Walking a nanobody across the face of a bacterial histidine kinase

The surface this binder covers is a mixed one. Two helices supply basic side chains interspersed with greasy ones, a short strand and the loop leading into it offer a small apolar patch, and a second loop near the end of the chain runs through a histidine and a proline to an arginine. A binder here has to satisfy both greasy ground and positive charge.

The target is a bacterial histidine kinase, or possibly one domain of it. Such proteins commonly sense signals and relay them by phosphorylation. The binder is a nanobody, a single antibody domain that reaches its target mainly through three loops, CDR1, CDR2 and CDR3. Every pose and every effect on binding below came from a structure prediction model and its scoring of the interface; nothing was measured. Residues are numbered sequentially along each chain, not by an antibody scheme.

Target sequence: MDKISLYQNIFSDLESPVEDLRGDVSDNKLRSTSLKFESDIPKLERMCYIMEQVVLKKKVAATVYAGFQKISRARAIWDRFLKIADNVDKVYIFGEKDDNLKSHPNIEFIYLPKRHPLIREWFLVIDQPLAKSMMVAYDLDGFGIYKDEKKRNFKGAKSAHPRVVAKAKDILDKFIESY

Starting binder sequence: QVQLVESGGGLVQAGGSLRLSCAVSGRTDDILAAGWFRQAPGKEREFVATIFWIDDYTLYADSVKGRFTISRDTAKNMVFLQMNSLKIEDTALYYCAVLALDLDGEVSWWLFPIYWGQGTQVTVSS

Here is the predicted structure of the unmutated complex.
């Protein structure tokens, strides 16, 4: 299994300054095609929810890649991902196997081995013809540091730039091909 | 609000050419991408071509590569689809679509509503 890092490959290619999403960030910076950030879980959950609306509302020729670090982190929102899977061509779900979620013909689980770099990374990549988007967030803290896991901090990037999204897709597709 | 009006459809013989136009009006300052989709009778709407504003990066469906060219005129907010070497299977209702930032209300850098035109009919005869 190749030891790849989506964060390392995407974050370094972007030249924007790092914005702290836990504070006040101007609308212009939030609207940037690409943005580097530090964030907490509630802000990242909102970011992902908003991104997912593109594929929730109607059928679209799209591929979705989602990394949850651990599969159990997807349980609370799994009904939403089943609806996404109804609308798109394929959904790939990455994480350490610590739960058994309901299957779907368009969902493929990519279970990560222990200590794989992607276990530290929360990511969402939505590749479709018109509305390309991605985010990747590296877990600065790791599990078990806080009693409340919602206090974990992340550093990452989001982008709607088609070349950035294509790079992310290519990295993940190469990993899937070797799985 | 963004409004889209397609034009340039019609009847053409196989092997012929057509150029579709899409006039984009309203709030056009924050367009991120535009594309063409098509729907033949009894079939689902399918992707044809996309152009992205950031660097004019283009994508095409495999079925139209080498025959169709998407382009835009930024000064006039126009999107075009040049269709060459037309085939009977290209017969469809063609839709322009635009991805633009939603500037109203809550700021969301991921809420990129897709605006659709009403479509223009392309019919390819033998």
């Amino acid at each position: 299994m190749d030891k790849i890092s989506l964060y390392q490959n995407i974050f370094s290619d972007l030249e924007s300054p790092v914005e702290d999403l836990r504070g006040d960030v101007s609308d212009n910076k939030l609207r940037s095609t690409s943005l580097k950030f530090e964030s907490d879980i509630p802000k990242l959950e909102r970011m992902c929810y908003i991104m997912e609306q593109v594929v929730l509302k109607k059928k679209v020729a799209a591929t979705v890649y989602a990394g949850f670090q651990k599969i159990s982190r997807a349980r609370a929102i799994w009904d939403r991902f089943l609806k996404i899977a109804d609308n798109v061509d394929k959904v790939y779900i990455f994480g350490e196997k610590d739960d058994n979620l309901k299957s779907h013909p368009n969902i493929e689980f990519i279970y990560l081995p222990k200590r794989h770099p992607l276990i530290r990374e929360w990511f969402l990549v939505i590749d479709q013809p018109l509305a390309k988007s991605m985010m990747v967030a590296y877990d600065l803290d790791g599990f078990g540091i806080y009693k409340d896991e919602k206090k974990r901090n992340f550093k990452g990037a989001k982008s709607a730039h088609p070349r950035v999204v294509a790079k992310a897709k290519d990295i993940l597709d190469k990993f899937i091909e070797s799985y | 609000q963004v409004q889209l009006v397609e034009s340039g459809g019609g009847l053409v013989q196989a092997g012929g050419s057509l150029r579709l136009s899409c006039a984009v009006s309203g709030r056009t300052d924050d367009i991120l991408a535009a594309g063409w989709f098509r729907q033949a009778p009894g079939k689902e709407r399918e992707f044809v071509a996309t152009i992205f504003w950031i660097d004019d990066y283009t994508l095409y469906a495999d079925s139209v590569k080498g025959r169709f060219t998407i382009s835009r005129d930024t000064a006039k907010n126009m999107v075009f689809l040049q269709m060459n070497s037309l085939k009977i299977e290209d017969t469809a209702l063609y839709y322009c679509a635009v991805l633009a930032l939603d500037l109203d209300g809550e700021v969301s850098w991921w809420l990129f509503p897709i605006y659709w035109g009403q479509g223009t009919q392309v019919t390819v005869s033998s």

In the starting pose, CDR2 lay over Pro129, Leu130, Lys132 and the loop from His161 to Arg163 of the target. CDR3 covered the helices around Leu30, Arg31, Arg46 and Ile50, and also reached Leu130 and Ala160. This design was the first current lead.

Trial 1 tagged the lead with Gly35Trp/Leu99Val/Phe112Leu, and the binder was predicted to bind the target less readily. The lead stayed as it was. Gly35, in CDR1, had only grazed target Leu130. In CDR3, Leu99 had packed against Leu130 and Ala131, and Phe112 against Ala160. The variant gave no reliable pose, so its new contacts cannot be read. Trp is far bulkier than Gly and may have crowded its surroundings, but the three substitutions cannot be separated.

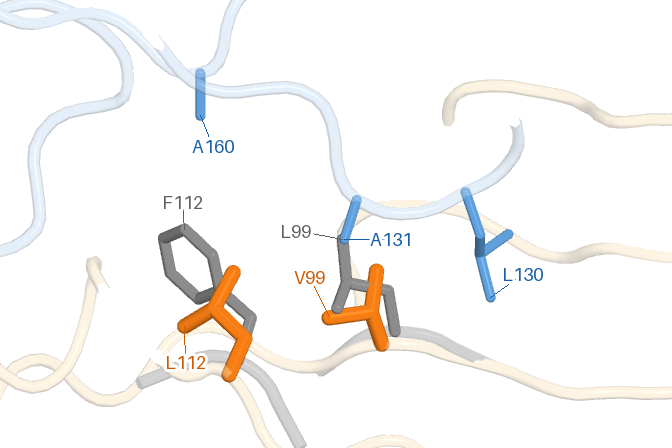
Close-up of Phe112Leu and Leu99Val near target residues Leu130, Ala131 and Ala160, with old side chains in gray, new ones in orange and the target in blue, the variant laid onto the earlier pose. Each close-up shows one of several predicted models, with close polar atoms joined by dashes; the description keeps to bonds found in a majority of the models.

In trial 2, when Thr58Lys/Ser108Gly/Trp109Phe/Pro113Tyr was put into the binder, predicted affinity for the target rose. All four substitutions were carried forward. Trp109, in CDR3, had packed on target Leu30, Arg31, Met47 and Lys158; Phe109 packed on Leu21, Leu30, Met47 and Ile50 instead. Its smaller, still aromatic side chain perhaps suited this greasier set of neighbors. Gly108 lightly touched Leu30, where Ser108 had touched nothing. Positions 58, in CDR2, and 113, in CDR3, had no steady contact before or after, and the salt bridge from binder Glu106 to target Arg46 was lost.

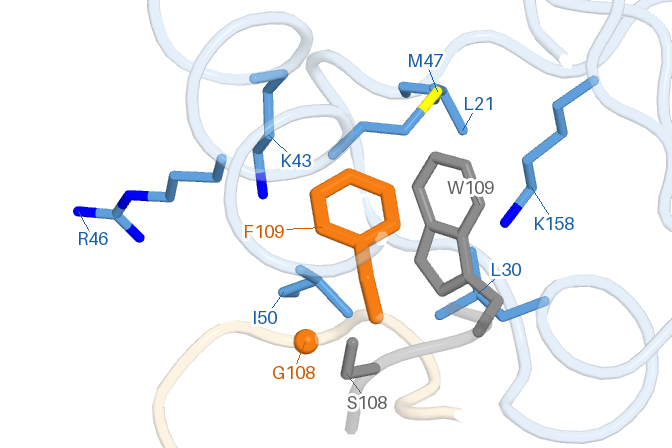
Close-up of Trp109Phe and Ser108Gly near target residues Leu30, Met47, Ile50 and Lys158, the old binder laid onto the new pose.

In trial 3, Arg27Gln/Ile54Asn/Asp55Glu/Tyr57Trp probably left the binder holding the target much less tightly, according to the model. None was kept. Arg27, in CDR1, had made no steady contact. The other three sit in CDR2: Ile54 had packed on target Thr33, His161 and Pro162, Asp55 had formed a salt bridge with Arg163, and Tyr57 had packed on Pro162 and Arg163. No trustworthy pose emerged. Glu keeps the charge of Asp and Trp keeps an aromatic ring, so the old contacts alone do not explain so large a drop.

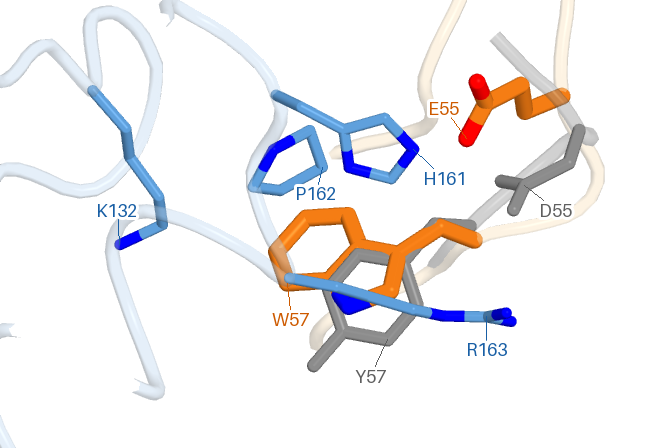
Close-up of Tyr57Trp and Asp55Glu near target residues Lys132, His161, Pro162 and Arg163, the variant laid onto the earlier pose.

In trial 4, carrying Ala33Ile/Leu101Gln, the complex was predicted to be much less stable than the current lead, which therefore stood. Ala33, in CDR1, had lightly touched target Leu130, and Leu101, in CDR3, had packed on Arg31. The variant's pose was too uncertain to show what replaced these contacts. Gln is polar where Leu was greasy, which may have weakened the packing at 101, though the larger Ile33 could equally have contributed.

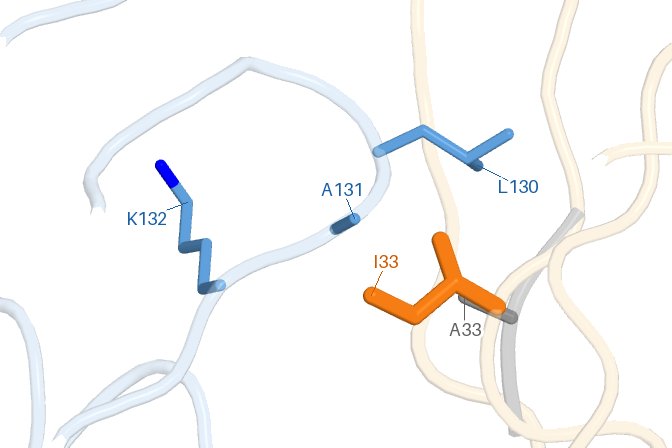
Close-up of Ala33Ile near target residues Leu130, Ala131 and Lys132, the variant laid onto the earlier pose.

Trial 5 tested Ala33Gly/Ile54Gly, and modeling suggested that the binder lost a great deal of affinity for the target. The lead was unchanged. Ala33 had made its slight contact with Leu130, while Ile54 had packed on target Thr33, His161 and Pro162. Gly has no side chain with which to replace that packing, a plausible cost in this pose. The prediction again gave no dependable arrangement, and the two substitutions came together.

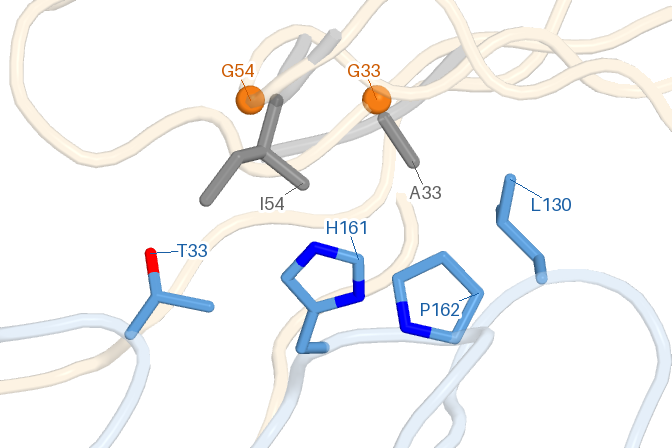
Close-up of Ile54Gly and Ala33Gly near target residues Thr33, Leu130, His161 and Pro162, the variant laid onto the earlier pose.

Trial 6 introduced Phe52Met/Asp55Pro/Leu99Val, and the binder was now predicted to bind the target far less readily. It was set aside. In CDR2, Phe52 had packed on target Lys132 and Pro162, and Asp55 had held its salt bridge with Arg163. In CDR3, Leu99 had packed on Leu130 and Ala131. Pro carries no charge to pair with Arg163, which probably hurt, but the new pose was unreliable and the shares of blame are unknown.

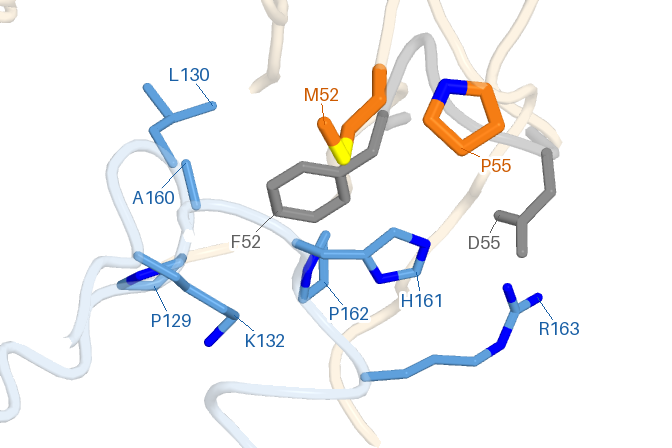
Close-up of Phe52Met and Asp55Pro near target residues Lys132, His161, Pro162 and Arg163.

In trial 7, with Phe52Asp/Asp55Ser/Val98Trp/Leu99Ile put into the binder, predicted affinity for the target fell sharply. The lead was retained. Phe52, Asp55 and Leu99 had the same target partners as in trial 6, and Val98, in CDR3, had brushed Leu130. Asp offers none of the aromatic surface that Phe52 had laid on Lys132 and Pro162, a likely loss. With no confident structure and four simultaneous substitutions, nothing firmer can be said.

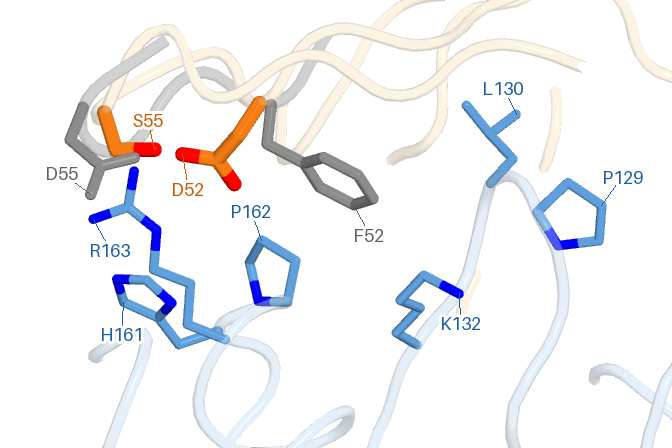
Close-up of Phe52Asp and Asp55Ser near target residues Lys132, His161, Pro162 and Arg163, the variant laid onto the earlier pose.

In trial 8, Ala33Val/Leu101Gln/Gly108Trp/Trp110Glu probably left the binder holding the target much less tightly, by the model's estimate. None was adopted. Ala33 and Gly108 had only light contacts, with target Leu130 and Leu30 respectively. Leu101 had packed on Arg31 and Trp110, also in CDR3, on Lys158. Glu could in principle attract Lys158, but it lacks the broad aromatic surface of Trp, which may matter more here. The new contacts could not be resolved.

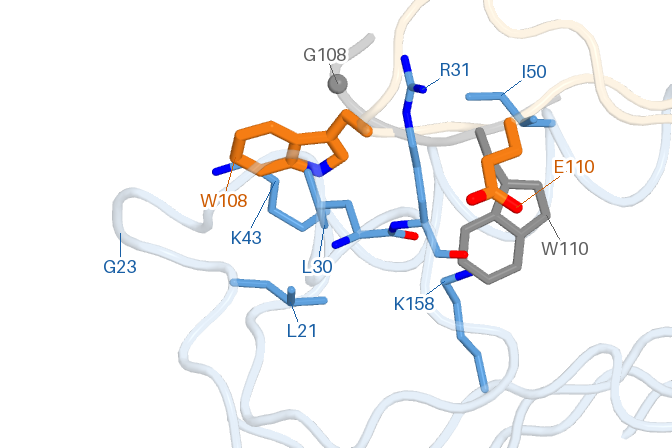
Close-up of Trp110Glu and Gly108Trp near target residues Leu30, Arg31, Ile50 and Lys158.

In trial 9, carrying Asp55Arg/Tyr57Arg/Leu59Tyr/Leu101Thr, the complex was predicted to be far less stable than the current lead. The lead held its place. Asp55 had paired with target Arg163, and Tyr57 had packed on Pro162 and Arg163. Leu59, in CDR2, had skimmed Pro129 and Lys132, and Leu101 had packed on Arg31. Two new Arg side chains so close to Arg163 would be expected to repel it. The pose itself was not dependable.

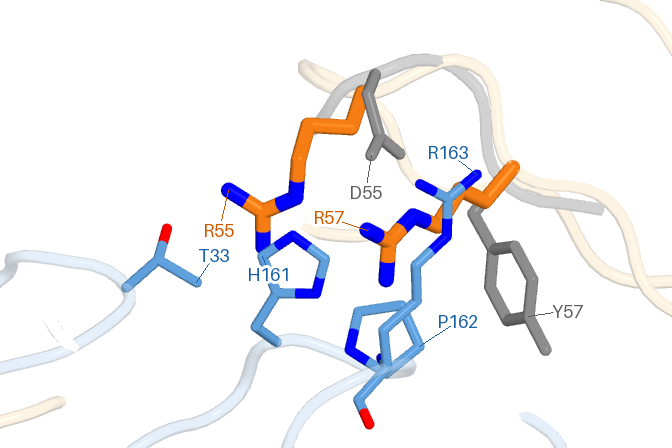
Close-up of Asp55Arg and Tyr57Arg near target residues Thr33, His161, Pro162 and Arg163, the variant laid onto the earlier pose.

Trial 10 tested Tyr57Phe/Gly105Ala/Leu111Val, and modeling suggested that the binder gained a great deal of affinity for the target. All three substitutions joined the lead. Phe57 kept the packing of Tyr57 on target Pro162 and Arg163. In CDR3, position 105 still touched nothing, while Val111 packed on Gln53, where Leu111 had only grazed Ile50 and Gln53. Elsewhere, binder Phe37 packed on Pro129, Asp104 formed a salt bridge with Lys57, and the backbone of Val107 hydrogen-bonded to Arg46. Packing by Leu103 on Arg31, Val107 on Ile50 and Phe109 on Met47 disappeared. The new pairing of opposite charges may have helped, but the whole loop had resettled.

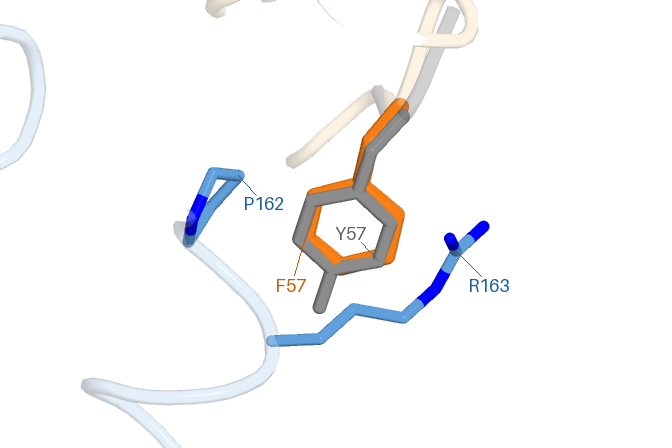
Close-up of Tyr57Phe near target residues Pro162 and Arg163.

Trial 11 placed Ile54Gly/Asp56Gly in CDR2, and the binder was now predicted to bind the target more readily. Both substitutions were carried forward. In this lead Ile54 only brushed target Thr33, unlike its fuller packing at trial 5, so Gly had little contact to give up. Asp56 had touched nothing, and neither Gly made a steady contact. Binder Ile114, in CDR3, lost its packing on Leu130. These contacts do not explain the gain.

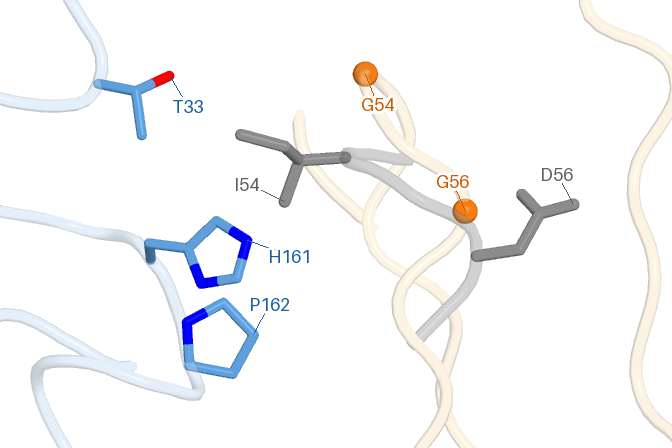
Close-up of Ile54Gly and Asp56Gly near target residues Thr33, His161 and Pro162.

In trial 12, when Ala33Arg/Gly54Ile/Phe57Tyr/Gly108Ser was put into the binder, predicted affinity for the target fell sharply. The lead stayed. Gly54Ile and Phe57Tyr reversed earlier substitutions. Phe57 had been packing on target His161, Pro162 and Arg163, Ala33 had been touching Leu130, and Gly108 had been grazing Arg46; Gly54 had no steady contact. Arg33 would bring charge toward greasy Leu130, one possible cause, but the pose was uncertain and the four effects are entangled.

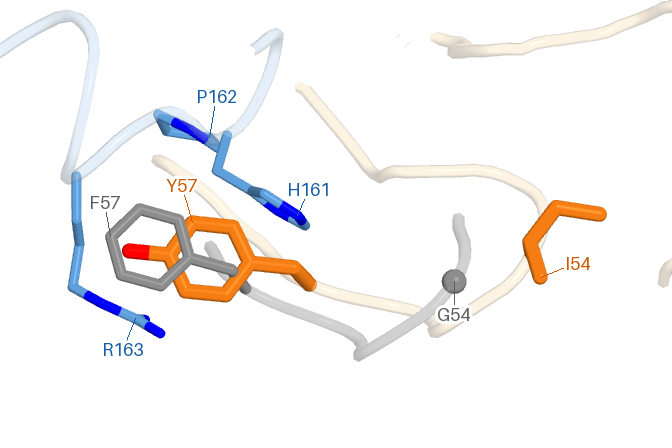
Close-up of Phe57Tyr and Gly54Ile near target residues His161, Pro162 and Arg163.

In trial 13, Gly35Ala/Leu59Tyr probably left the binder holding the target less tightly, the model indicated. Neither was kept. Yet contacts grew: Ala35 packed on target Leu130, which Gly35 had only touched, and Tyr59 packed on Pro129, Lys132 and Pro162, its side chain hydrogen-bonding to the backbone of Pro129. Leu59 had merely brushed Lys132 and Pro162. The side chain of Thr50 also bonded to that backbone but gave up its packing on Leu130, while Ile114 moved from Ala131 to Leu130. The contacts do not account for the decline.

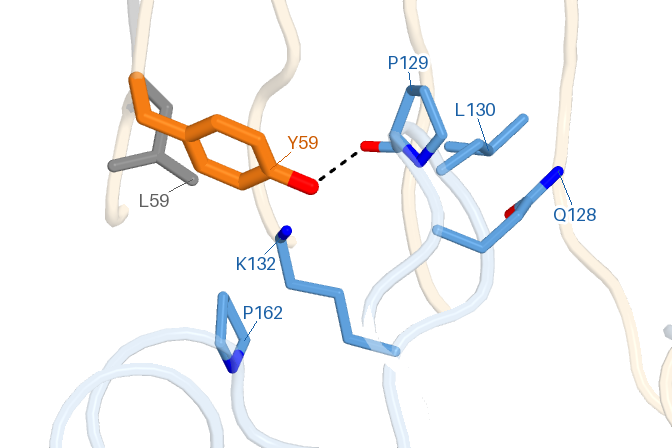
Close-up of Leu59Tyr near target residues Pro129, Leu130, Lys132 and Pro162.

In trial 14, carrying Thr50Asn/Phe52Leu/Phe109Tyr, the complex was predicted to be far less stable than the current lead, which was kept. In CDR2, Thr50 had packed on target Leu130; the side chain of Asn50 instead hydrogen-bonded to the backbone of Pro129. Leu52 retained His161 and Pro162 but lost Thr33. Phe109 had packed on Asp27, Leu30, Arg31 and Ile50, whereas Tyr109 kept only Ile50. The added polar hydroxyl may have suited this pocket poorly. Phe112, Tyr113 and Ile114 also lost packing on Ala160, Lys57 and Ala131.

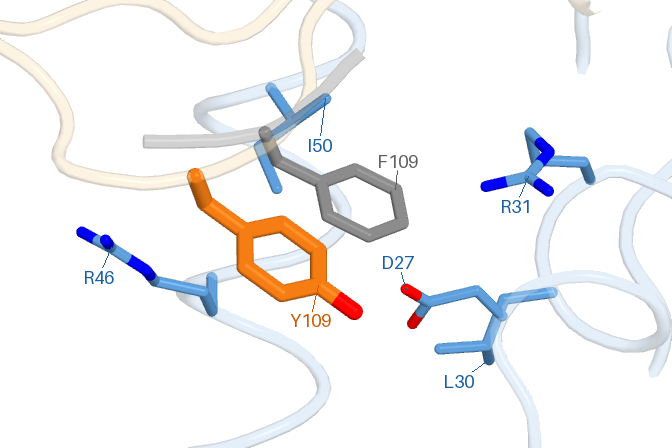
Close-up of Phe109Tyr near target residues Asp27, Leu30, Arg31 and Ile50.

Trial 15 tested Ala33Ile/Phe52Leu/Trp110Tyr, and modeling suggested that the binder lost much of its affinity for the target. No substitution was adopted. Ile33 packed on target Leu130 more fully than Ala33 had, and Leu52 again lost Thr33 while keeping His161 and Pro162. Trp110 had packed on Arg31; the smaller Tyr110 only skimmed Asp27, Arg31 and Ile50, perhaps for want of surface. Ile114 gained Leu130, but Val107 lost its backbone hydrogen bond to Arg46 and its packing on Gln53, and Phe109 lost Leu30.

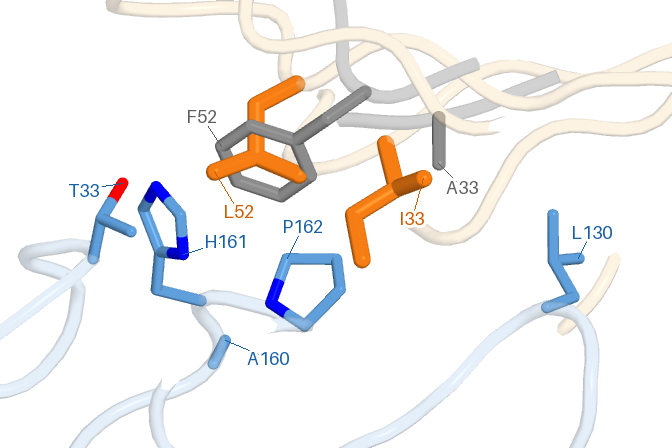
Close-up of Phe52Leu and Ala33Ile near target residues Thr33, Leu130, His161 and Pro162.

Trial 16 introduced Ala34Gly/Asp55Tyr/Val111Ile, and the binder was now predicted to bind the target far less readily. The lead was unchanged. Position 34, in CDR1, lightly touched target Leu130 either way. Asp55 had hydrogen-bonded to His161; Tyr55 packed on His161 and Pro162 instead, and losing the acidic group may have been costly. Ile111 added Ile50 to the existing packing on Gln53. Thr50 gained packing on Pro129 and a side-chain hydrogen bond to its backbone. Phe52 exchanged Thr33 and His161 for Lys132, and Phe37 lost Pro129.

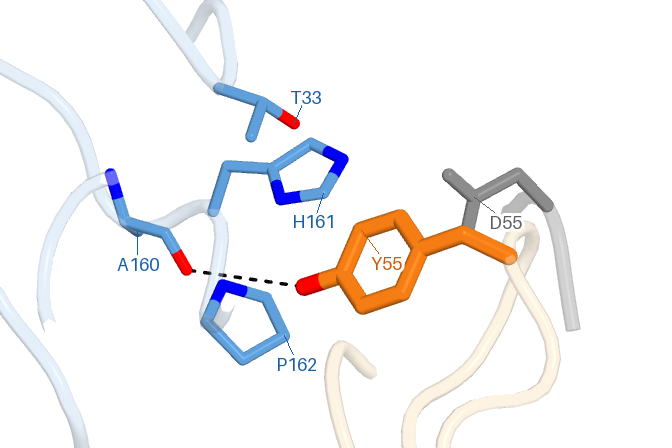
Close-up of Asp55Tyr near target residues Thr33, Ala160, His161 and Pro162.

In trial 17, with Phe52Leu/Phe57Tyr/Phe112Glu/Ile114Asp put into the binder, predicted affinity for the target fell sharply. The lead remained in place. Leu52 lost Thr33 once more, while Tyr57 kept all of Phe57's partners: His161, Pro162 and Arg163. Phe112 had packed on target Ala160, but Glu112 made no steady contact, as might be expected of a charged side chain facing a greasy one. Ile114 had packed on Val54 and Ala131; Asp114 packed on and formed a salt bridge with target Lys58. Leu59 gained Pro162, but Val107 lost its contacts with Arg46 and Gln53, and Phe109 lost Leu30.

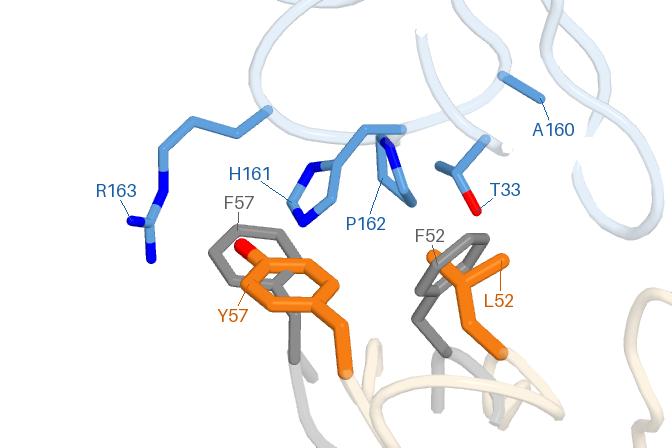
Close-up of Phe52Leu and Phe57Tyr near target residues Thr33, His161, Pro162 and Arg163.

The best design overall was the lead set at trial 11, predicted to bind far better than the starting binder. It combines Thr58Lys/Ser108Gly/Trp109Phe/Pro113Tyr, Tyr57Phe/Gly105Ala/Leu111Val and Ile54Gly/Asp56Gly.

Final binder sequence: QVQLVESGGGLVQAGGSLRLSCAVSGRTDDILAAGWFRQAPGKEREFVATIFWGDGFKLYADSVKGRFTISRDTAKNMVFLQMNSLKIEDTALYYCAVLALDLDAEVGFWVFYIYWGQGTQVTVSS

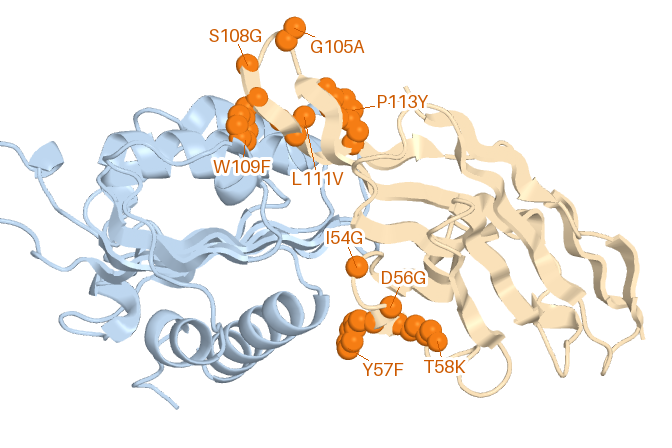
The whole final complex, with the target in pale blue, the binder in pale orange and the side chains that differ from the start as orange spheres.

What does this target want from a binder? The predictions favor aromatic side chains at two sites. In CDR2, Phe52 and Phe57 cover the target loop from His161 to Arg163, with Phe52 also reaching Thr33. In CDR3, Phe109 and Trp110 cover the helix around Leu30 and Arg31, and Phe112 meets Ala160. Every replacement of Phe52, Trp110 or Phe112 accompanied a predicted loss. Phe at 57 and 109 arrived with gains, and the Tyr variants that followed came with losses.

Between these sites, the predictions favor a small Thr50 and a greasy Leu99 against Leu130. An acid is favored at 55, near His161 and Arg163: Glu, Pro, Ser, Arg and Tyr all came with large predicted losses. Asp104, paired with target Lys57, is worth keeping, though it was never varied. Small residues are favored at 33 and 35, and Gly at 54 once the loop has moved away from Thr33.

The predictions advise against adding positive charge beside Arg163, putting acids where Phe52 or Phe112 packs, or replacing Leu101 with a polar residue. They also caution against counting contacts, since Leu59Tyr gained several in a design that ranked lower. Every trial combined substitutions, so these are leanings for whole sets, and testing them singly would be the natural next step.